The target is a sigma-70 family RNA polymerase sigma factor from Actinomycetes.

Target sequence: MRSPHEAVFEAVEPATDVASPDEFARVQATTYHGTGTRTGKQWTVTVHDLPGGLVKAQGATWRDAQINALTCVVDLLQAAPGTVCLAVTPDDPQAAAALDAVTAARVARAEAEQAERDAVRRAAQILTGQGWTYRDAGTALGLSHQRIGQILADA

Starting minibinder: MTLRELLREEREEFIEGAREDLGSLVAEVLDREIDAYLNDPKISNYKFPKGIYTAAKDFVLMMRQLYPEIDSLAVYEYLYNFIKKHR

In silico complex, binder last:
């Protein structure tokens, strides 16, 4: 039995490739939630709130257990590839709280990184619109002139 | 050229660009999932490669299945444009 993970990578290719970003955006997914428990040298993932019952799956690693659980959920639901997402938290409260804190910090960092990218793009557009060379805009922003070119080409 | 070939050959450029455009969290996830994609015998032994855009869509859909917190559309747009750059 192939996992949904493996099934996503198995296909016979047509000569014409038609997977646009608009086609990607149309694939809808439902996120199901599970908990992970260390059981001996393995992980057990239990997925809750499924139509049709409870899913439990095991794996030698945190990732393997999640993939095996995902496989079971897809099989139970007879879901199309890519339409099931799985979010797993450890059942130990201390571990869950620790991972939540890391996630919160990473979200805050990602938001700051995005704000910086937006500000840099806006500044690059304004400065070059005023006649600054890419080299001068780069010096002012602490970036190479090649990076300024990349930022403006992406806009 | 296949998606595997592109990612194997241009992995460093792909990941560094992802870090710059999508952020450090997304870049770390991509680095791990590309490693799995290139080196996992269960994944790397598919009989017939997909067209590069279809393979890219499926790769990002797989990633979405395990990382629902990531903006998978933004990831796919980045990967799509990266492929166009190298075709």
């Amino acid at each position: 039995m192939r996992s949904p993970h493996e099934a996503v990578f198995e296909a016979v290719e047509p000569a014409t490739d038609v997977a646009s970003p608009d086609e990607f955006a149309r694939v809808q997914a439902t996120t199901y939630h599970g908990t992970g428990t260390r059981t001996g040298k393995q992980w057990t993932v239990t997925v809750h709130d499924l139509p049709g019952g409870l899913v439990k799956a095991q794996g030698a690693t945190w990732r393997d257990a999640q993939i095996n659980a995902l496989t079971c959920v897809v099989d139970l639901l007879q879901a199309a590839p890519g339409t099931v997402c799985l979010a797993v938290t450890p059942d130990d409260p201390q571990a869950a709280a620790a991972l939540d804190a890391v996630t919160a910090a990473r979200v805050a960092r990602a938001e700051a990184e995005q704000a910086e990218r937006d500000a840099v793009r806006r500044a690059a557009q304004i400065l070059t619109g005023q006649g600054w060379t890419y080299r001068d805009a780069g010096t002012a922003l602490g970036l190479s002139h090649q990076r300024i070119g990349q930022i403006l080409a992406d806009a | 050229m296949t998606l595997r070939e592109l990612l194997r050959e241009e992995r460093e450029e792909f990941i560094e660009g992802a870090r710059e455009d999508l952020g450090s969290l997304v870049a770390e996830v991509l680095d791990r999932e590309i490693d799995a994609y290139l080196n996992d015998p269960k994944i790397s032994n598919y009989k017939f490669p997909k067209g590069i855009y279809t393979a890219a869509k499926d790769f990002v859909l797989m990633m979405r299945q395990l990382y629902p917190e990531i903006d998978s559309l933004a990831v796919y747009e980045y990967l799509y444009n990266f492929i166009k750059k190298h075709r």

Every structure and every change in binding described here is computed, not measured.

## Design 1: F48L/L66M

Binder F48 lies in a loop without a lasting target contact, while L66 in helix 4 rests against target I67. The predicted verdict is neutral, so the starting design stays. L48 remains unengaged, and the longer M66 adds target Q66 with no apparent benefit.

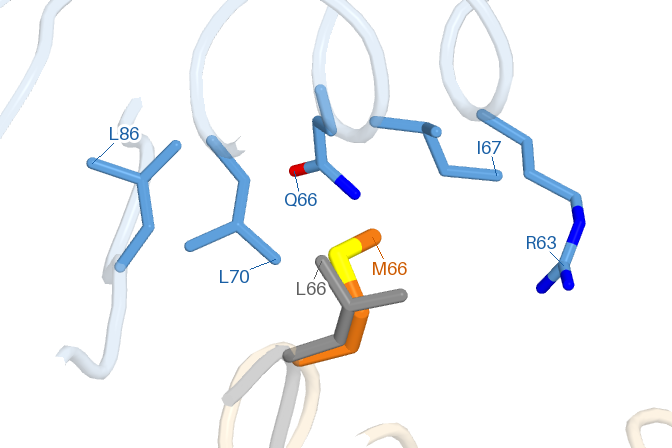
L66M near target Q66 and I67, with the old side chain gray, the new one orange and target residues blue. In every panel, a dashed line is a polar contact in that particular model; only those that persist from model to model count as bonds in the text.

## Design 2: D21N/P68E

D21 in helix 1 forms a salt bridge with target R147 and a backbone hydrogen bond to target R117; loop residue P68 meets target T31. The modelled hold is neither tighter nor looser, and neither mutation is kept. N21 hydrogen-bonds to both arginines and E68 only grazes the target, suggesting that neither aspartate's charge nor proline's packing is essential.

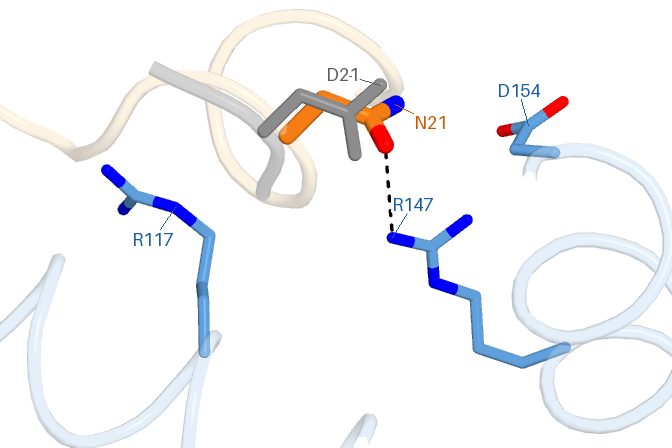
D21N beside target R117 and R147.

## Design 3: D21M/S72W

D21, the partner of target R117 and R147, changes along with S72, which touches target F24 from helix 5. This mutant is expected to bind more avidly and becomes the best design so far. M21 gives up the polar bonds, while W72 lies against target F24. A broad indole on that phenyl ring plausibly explains the gain, though neither mutation is tested alone.

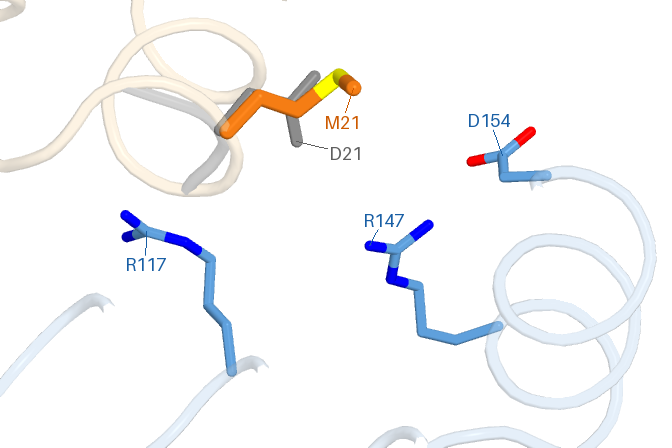
D21M beside target R117 and R147.

## Design 4: E33T/L73F

E33 in helix 2 pairs with target R63, and L73 in helix 5 covers target P21, F24 and A25. As modelled, the mutations impair binding and are dropped. F73 keeps the same neighbours, but the short, neutral T33 loses the salt bridge. That is a likely cost, although phenylalanine may also fit less well.

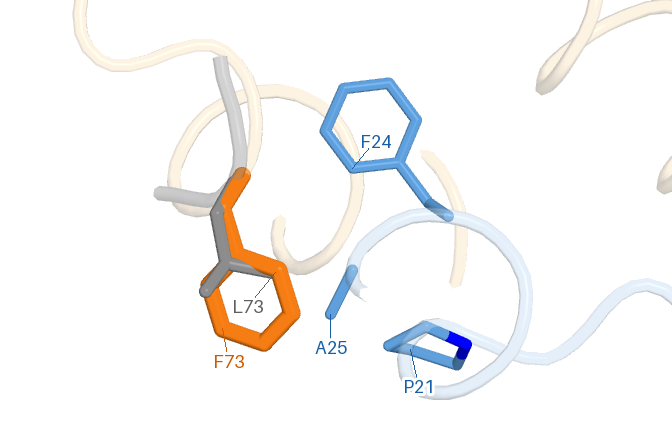
L73F with target P21, F24 and A25.

## Design 5: L25K/Q65L

L25 in helix 2 leans on target R106. Q65 in helix 4 touches target L70 and bonds backbone to backbone with target L86. The mutant is predicted to be a far poorer binder and is discarded. It cannot be placed reliably on the target, so there are no new contacts to explain the loss.

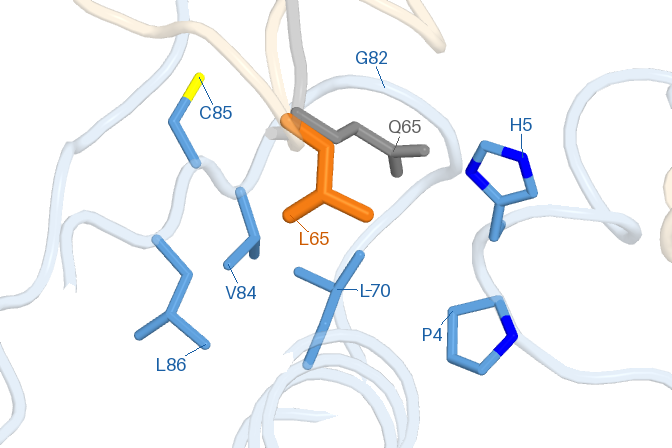
Q65L, overlaid on the earlier design's pose, near target L70, V84 and L86.

## Design 6: L22M/Y76F

L22 in helix 1 brushes target R117. Y76 in helix 5 sits among target A19, P21 and F24, hydrogen-bonding to the A19 backbone. We expect binding to be neither stronger nor weaker, and the pair is not kept. M22 remains peripheral. F76 loses the hydrogen bond but preserves the packing, so the hydroxyl seems dispensable.

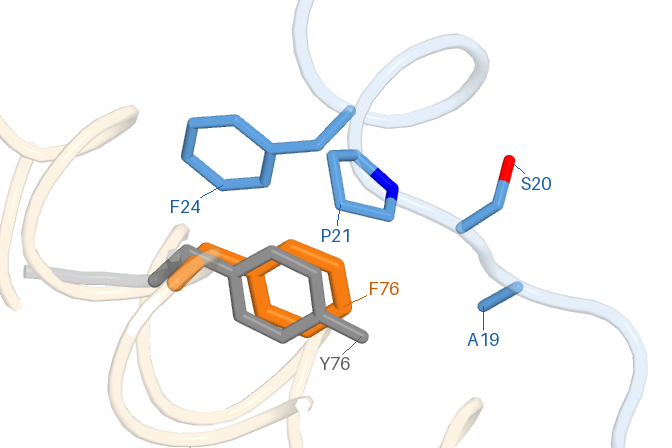
Y76F with target A19, S20, P21 and F24.

## Design 7: Y46F/K50R

Both loop residues contact target F9: Y46 also touches target E10, while K50 reaches target E13 and bonds to the F9 backbone. The computed verdict is neutral, leaving the best design so far unchanged. Neither replacement holds a contact, and binder Y37, K42 and I43 also let go of target F9 and E6. This N-terminal stretch of the target apparently contributes little.

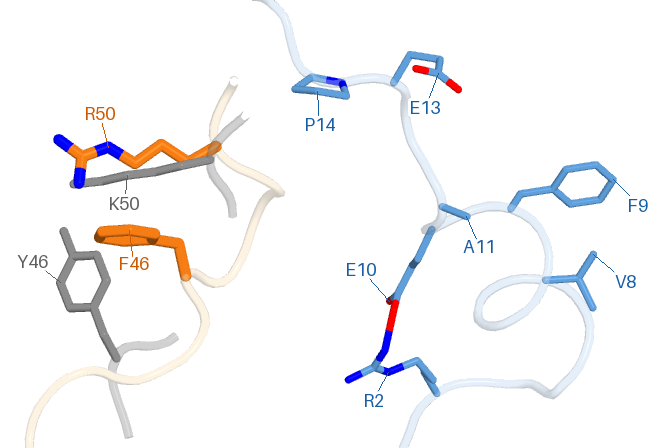
Y46F/K50R near target F9, E10 and E13.

## Design 8: S24M/Y37K

In helix 2, S24 hydrogen-bonds to target R109 and E113, and Y37 lies against target F9. The predicted hold is looser, so both mutations are dropped. M24 retains only the backbone bond to target E113, and K37 finds no partner. Since design 7 sheds the Y37 contact harmlessly, the missing serine hydroxyl is the likelier cause.

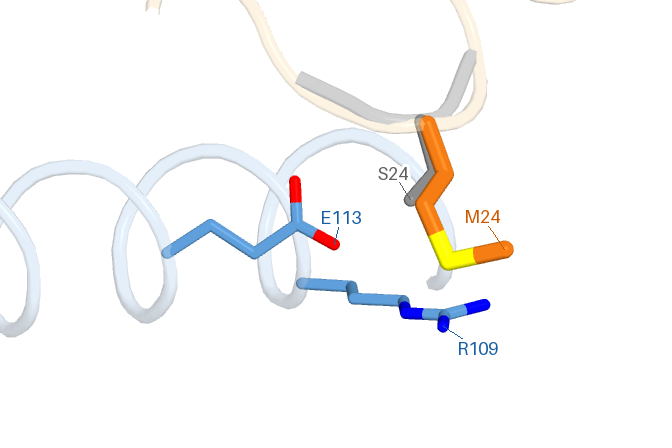
S24M beside target R109 and E113.

## Design 9: T54W/L61V

Loop residue T54 bonds to target D17 through both backbone and side chain; L61 in helix 4 spans target F24 and V27. This mutant is expected to bind far less avidly and is set aside. W54 trades its hydrogen bonds for packing against target P14 and V18, and the shorter V61 no longer reaches target V27. Either could account for the loss.

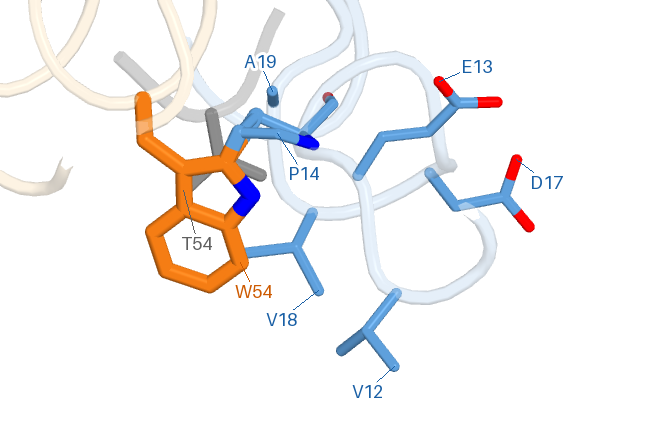
T54W near target P14, D17 and V18.

## Design 10: D58T/L61E

In helix 4, D58 touches target V8, and L61 touches target F24 and V27. The modelled pair severely impairs binding and is not kept. T58 skims target F9, while E61 lies against target F24 and G82, losing V27. Pressing a carboxylate onto this nonpolar patch probably carries a heavy desolvation cost.

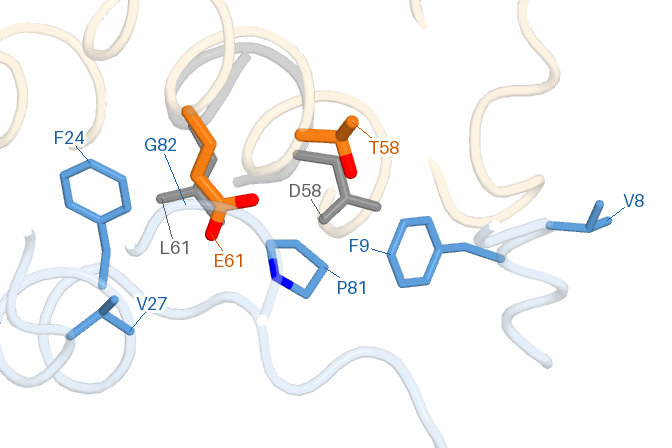
D58T/L61E near target V8, F9, F24, V27 and G82.

## Design 11: M21D/Q65F

M21 only brushes target R117, whereas Q65 contacts target L70 and the L86 backbone. The prediction is a far poorer binder, which is discarded. D21 regains its backbone bond to target R117; F65 keeps target L70 but loses the L86 bond, perhaps because its ring displaces the backbone. Both Q65 replacements accompany large losses, though reverting position 21 may contribute here.

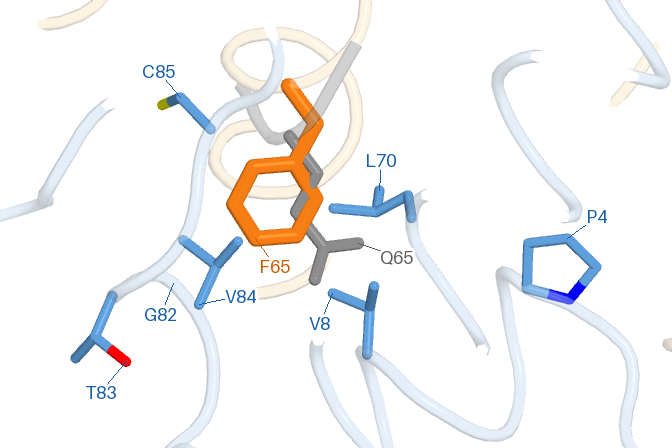
Q65F near target L70, V84 and C85.

## Design 12: A55P/K57M

Early in helix 4, A55 has no regular partner and K57 touches target A19. There is reason to expect stronger binding, and this becomes the best design so far. P55 meets target E13, and M57 spans target A19 and F24. The binder shifts, releasing contacts with target E6 and F9 and bringing its own F48 and P49 onto target P81. Methionine probably suits the nonpolar patch better than lysine, and proline may steady the start of the helix, but their effects cannot be separated.

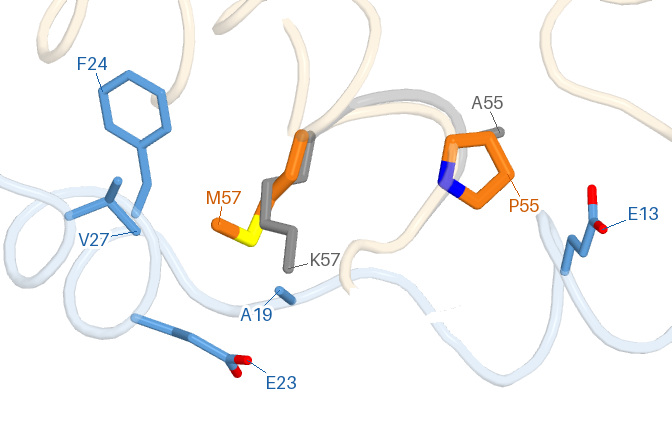
A55P/K57M near target E13, A19 and F24.

## Design 13: L22D/Y76L

L22 still grazes target R117, and Y76 covers target A19, P21 and F24. The predicted verdict is a large loss, so neither mutation stays. The pose shifts, and D22 gains a backbone bond to target R117, but L76 retains only target F24. Given that phenylalanine is tolerated, position 76 probably needs a ring's breadth, although the new charge at 22 could also hurt.

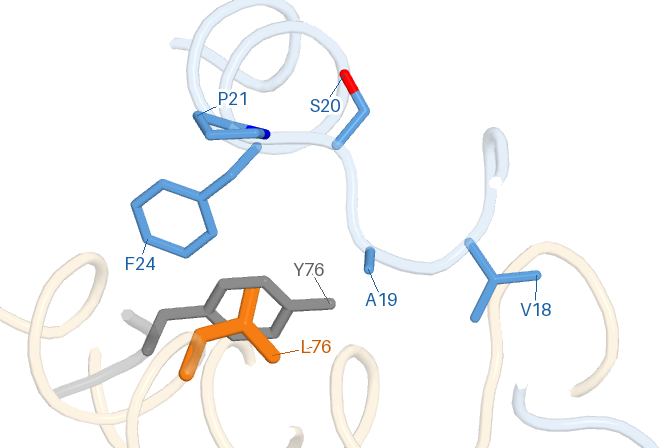
Y76L with target A19, P21 and F24.

## Design 14: R64K/R87K

R64 in helix 4 bonds to the backbone of target V27 and G82 and rests on target C85; terminal R87 skims target A15 and T16. The computed hold is about the same, and the arginines stay. K64 keeps only the packing and K87 remains marginal, so those hydrogen bonds seem expendable, unless a new one from binder S44 to target R63 compensates.

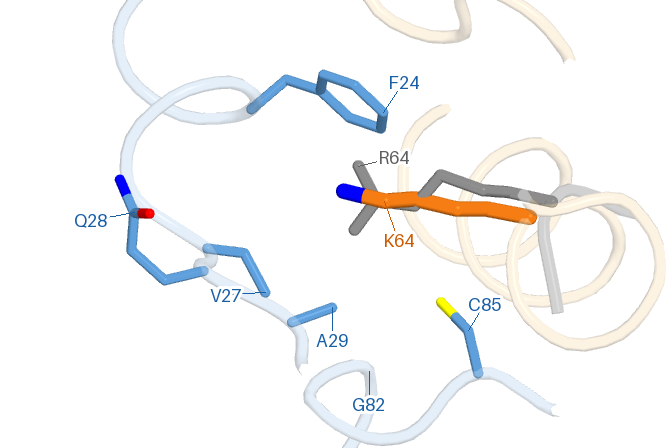
R64K near target V27, G82 and C85.

## Design 15: G23A/Y80V

Loop residue G23 lightly touches target E113 and R117, while Y80 in helix 5 lies along target V18 through P21. This mutant is predicted to bind more avidly and becomes the best design so far. A23 meets target A110, V80 keeps only target V18, and the backbones of binder E20 and L22 now bond to target R117. Alanine may settle the loop, or the smaller valine may let helix 5 seat better.

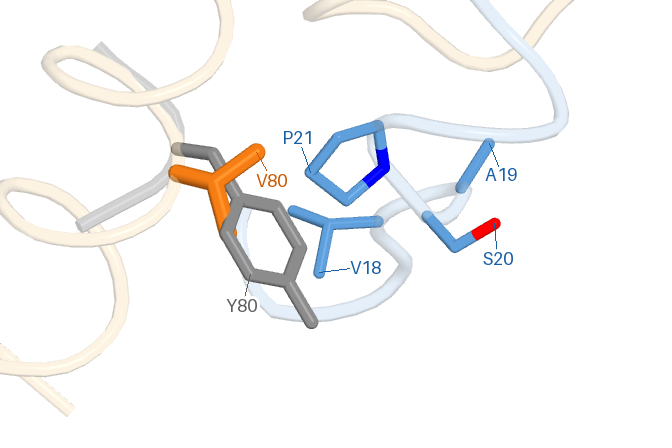
Y80V beside target V18, A19, S20 and P21.

## Design 16: L22S/L61F

L22 bonds through its backbone to target R117, and L61 rests on target F24 and V27. In the model, the pair impairs binding and is dropped. S22 keeps its bond and F61 even adds target G82, so the contacts do not explain the loss. Phenylalanine may simply be the less suitable shape.

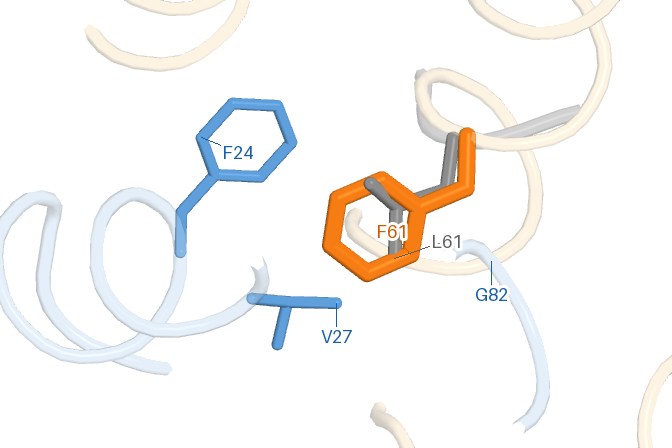
L61F with target F24, V27 and G82.

## Design 17: M1V/E33Q

The binder's N-terminal M1 shares a backbone hydrogen bond with target A15, and E33 pairs with target R63. The result is predicted to be a poorer binder and is not kept. V1 disengages, and the uncharged Q33 scarcely reaches the arginine. This echoes design 4 and points to the salt bridge, though neither design isolates it.

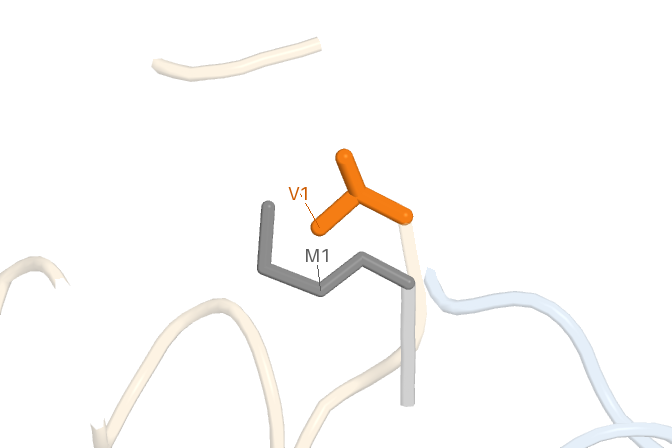
M1V, with no target residue close enough to draw.

## What the predictions favor

The overall best design carries D21M/G23A/A55P/K57M/S72W/Y80V. Its interface is confidently modelled, and it is predicted to bind far better than the start.

Final sequence: MTLRELLREEREEFIEGAREMLASLVAEVLDREIDAYLNDPKISNYKFPKGIYTPAMDFVLMMRQLYPEIDWLAVYEYLVNFIKKHR

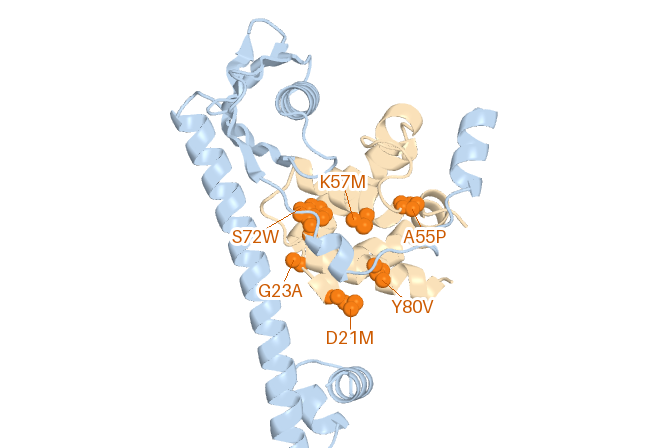
The final complex, with the target pale blue, the binder pale orange and the mutated side chains as orange spheres.

The predictions favor nonpolar cover over target A19, P21, F24 and V27, supplied by binder M57, V60, L61, W72, L73 and Y76. Mutations come in pairs, so individual preferences are inferences. Leucine appears to suit position 61 better than a shorter, charged or aromatic residue, and position 76 favors an aromatic ring, with or without a hydroxyl. Bulk is not needed everywhere, as valine serves at 80.

Around that patch, the predictions favor keeping binder Q65 beside target L70 and L86, an acid at 33 facing target R63, and a small hydrogen-bonding side chain at 24 facing target E113. They argue against hydrophobic replacements at 65 or 24 and against neutralizing 33. Contacts with target E6 and F9 seem not worth pursuing, since the binder can shed them without a predicted penalty.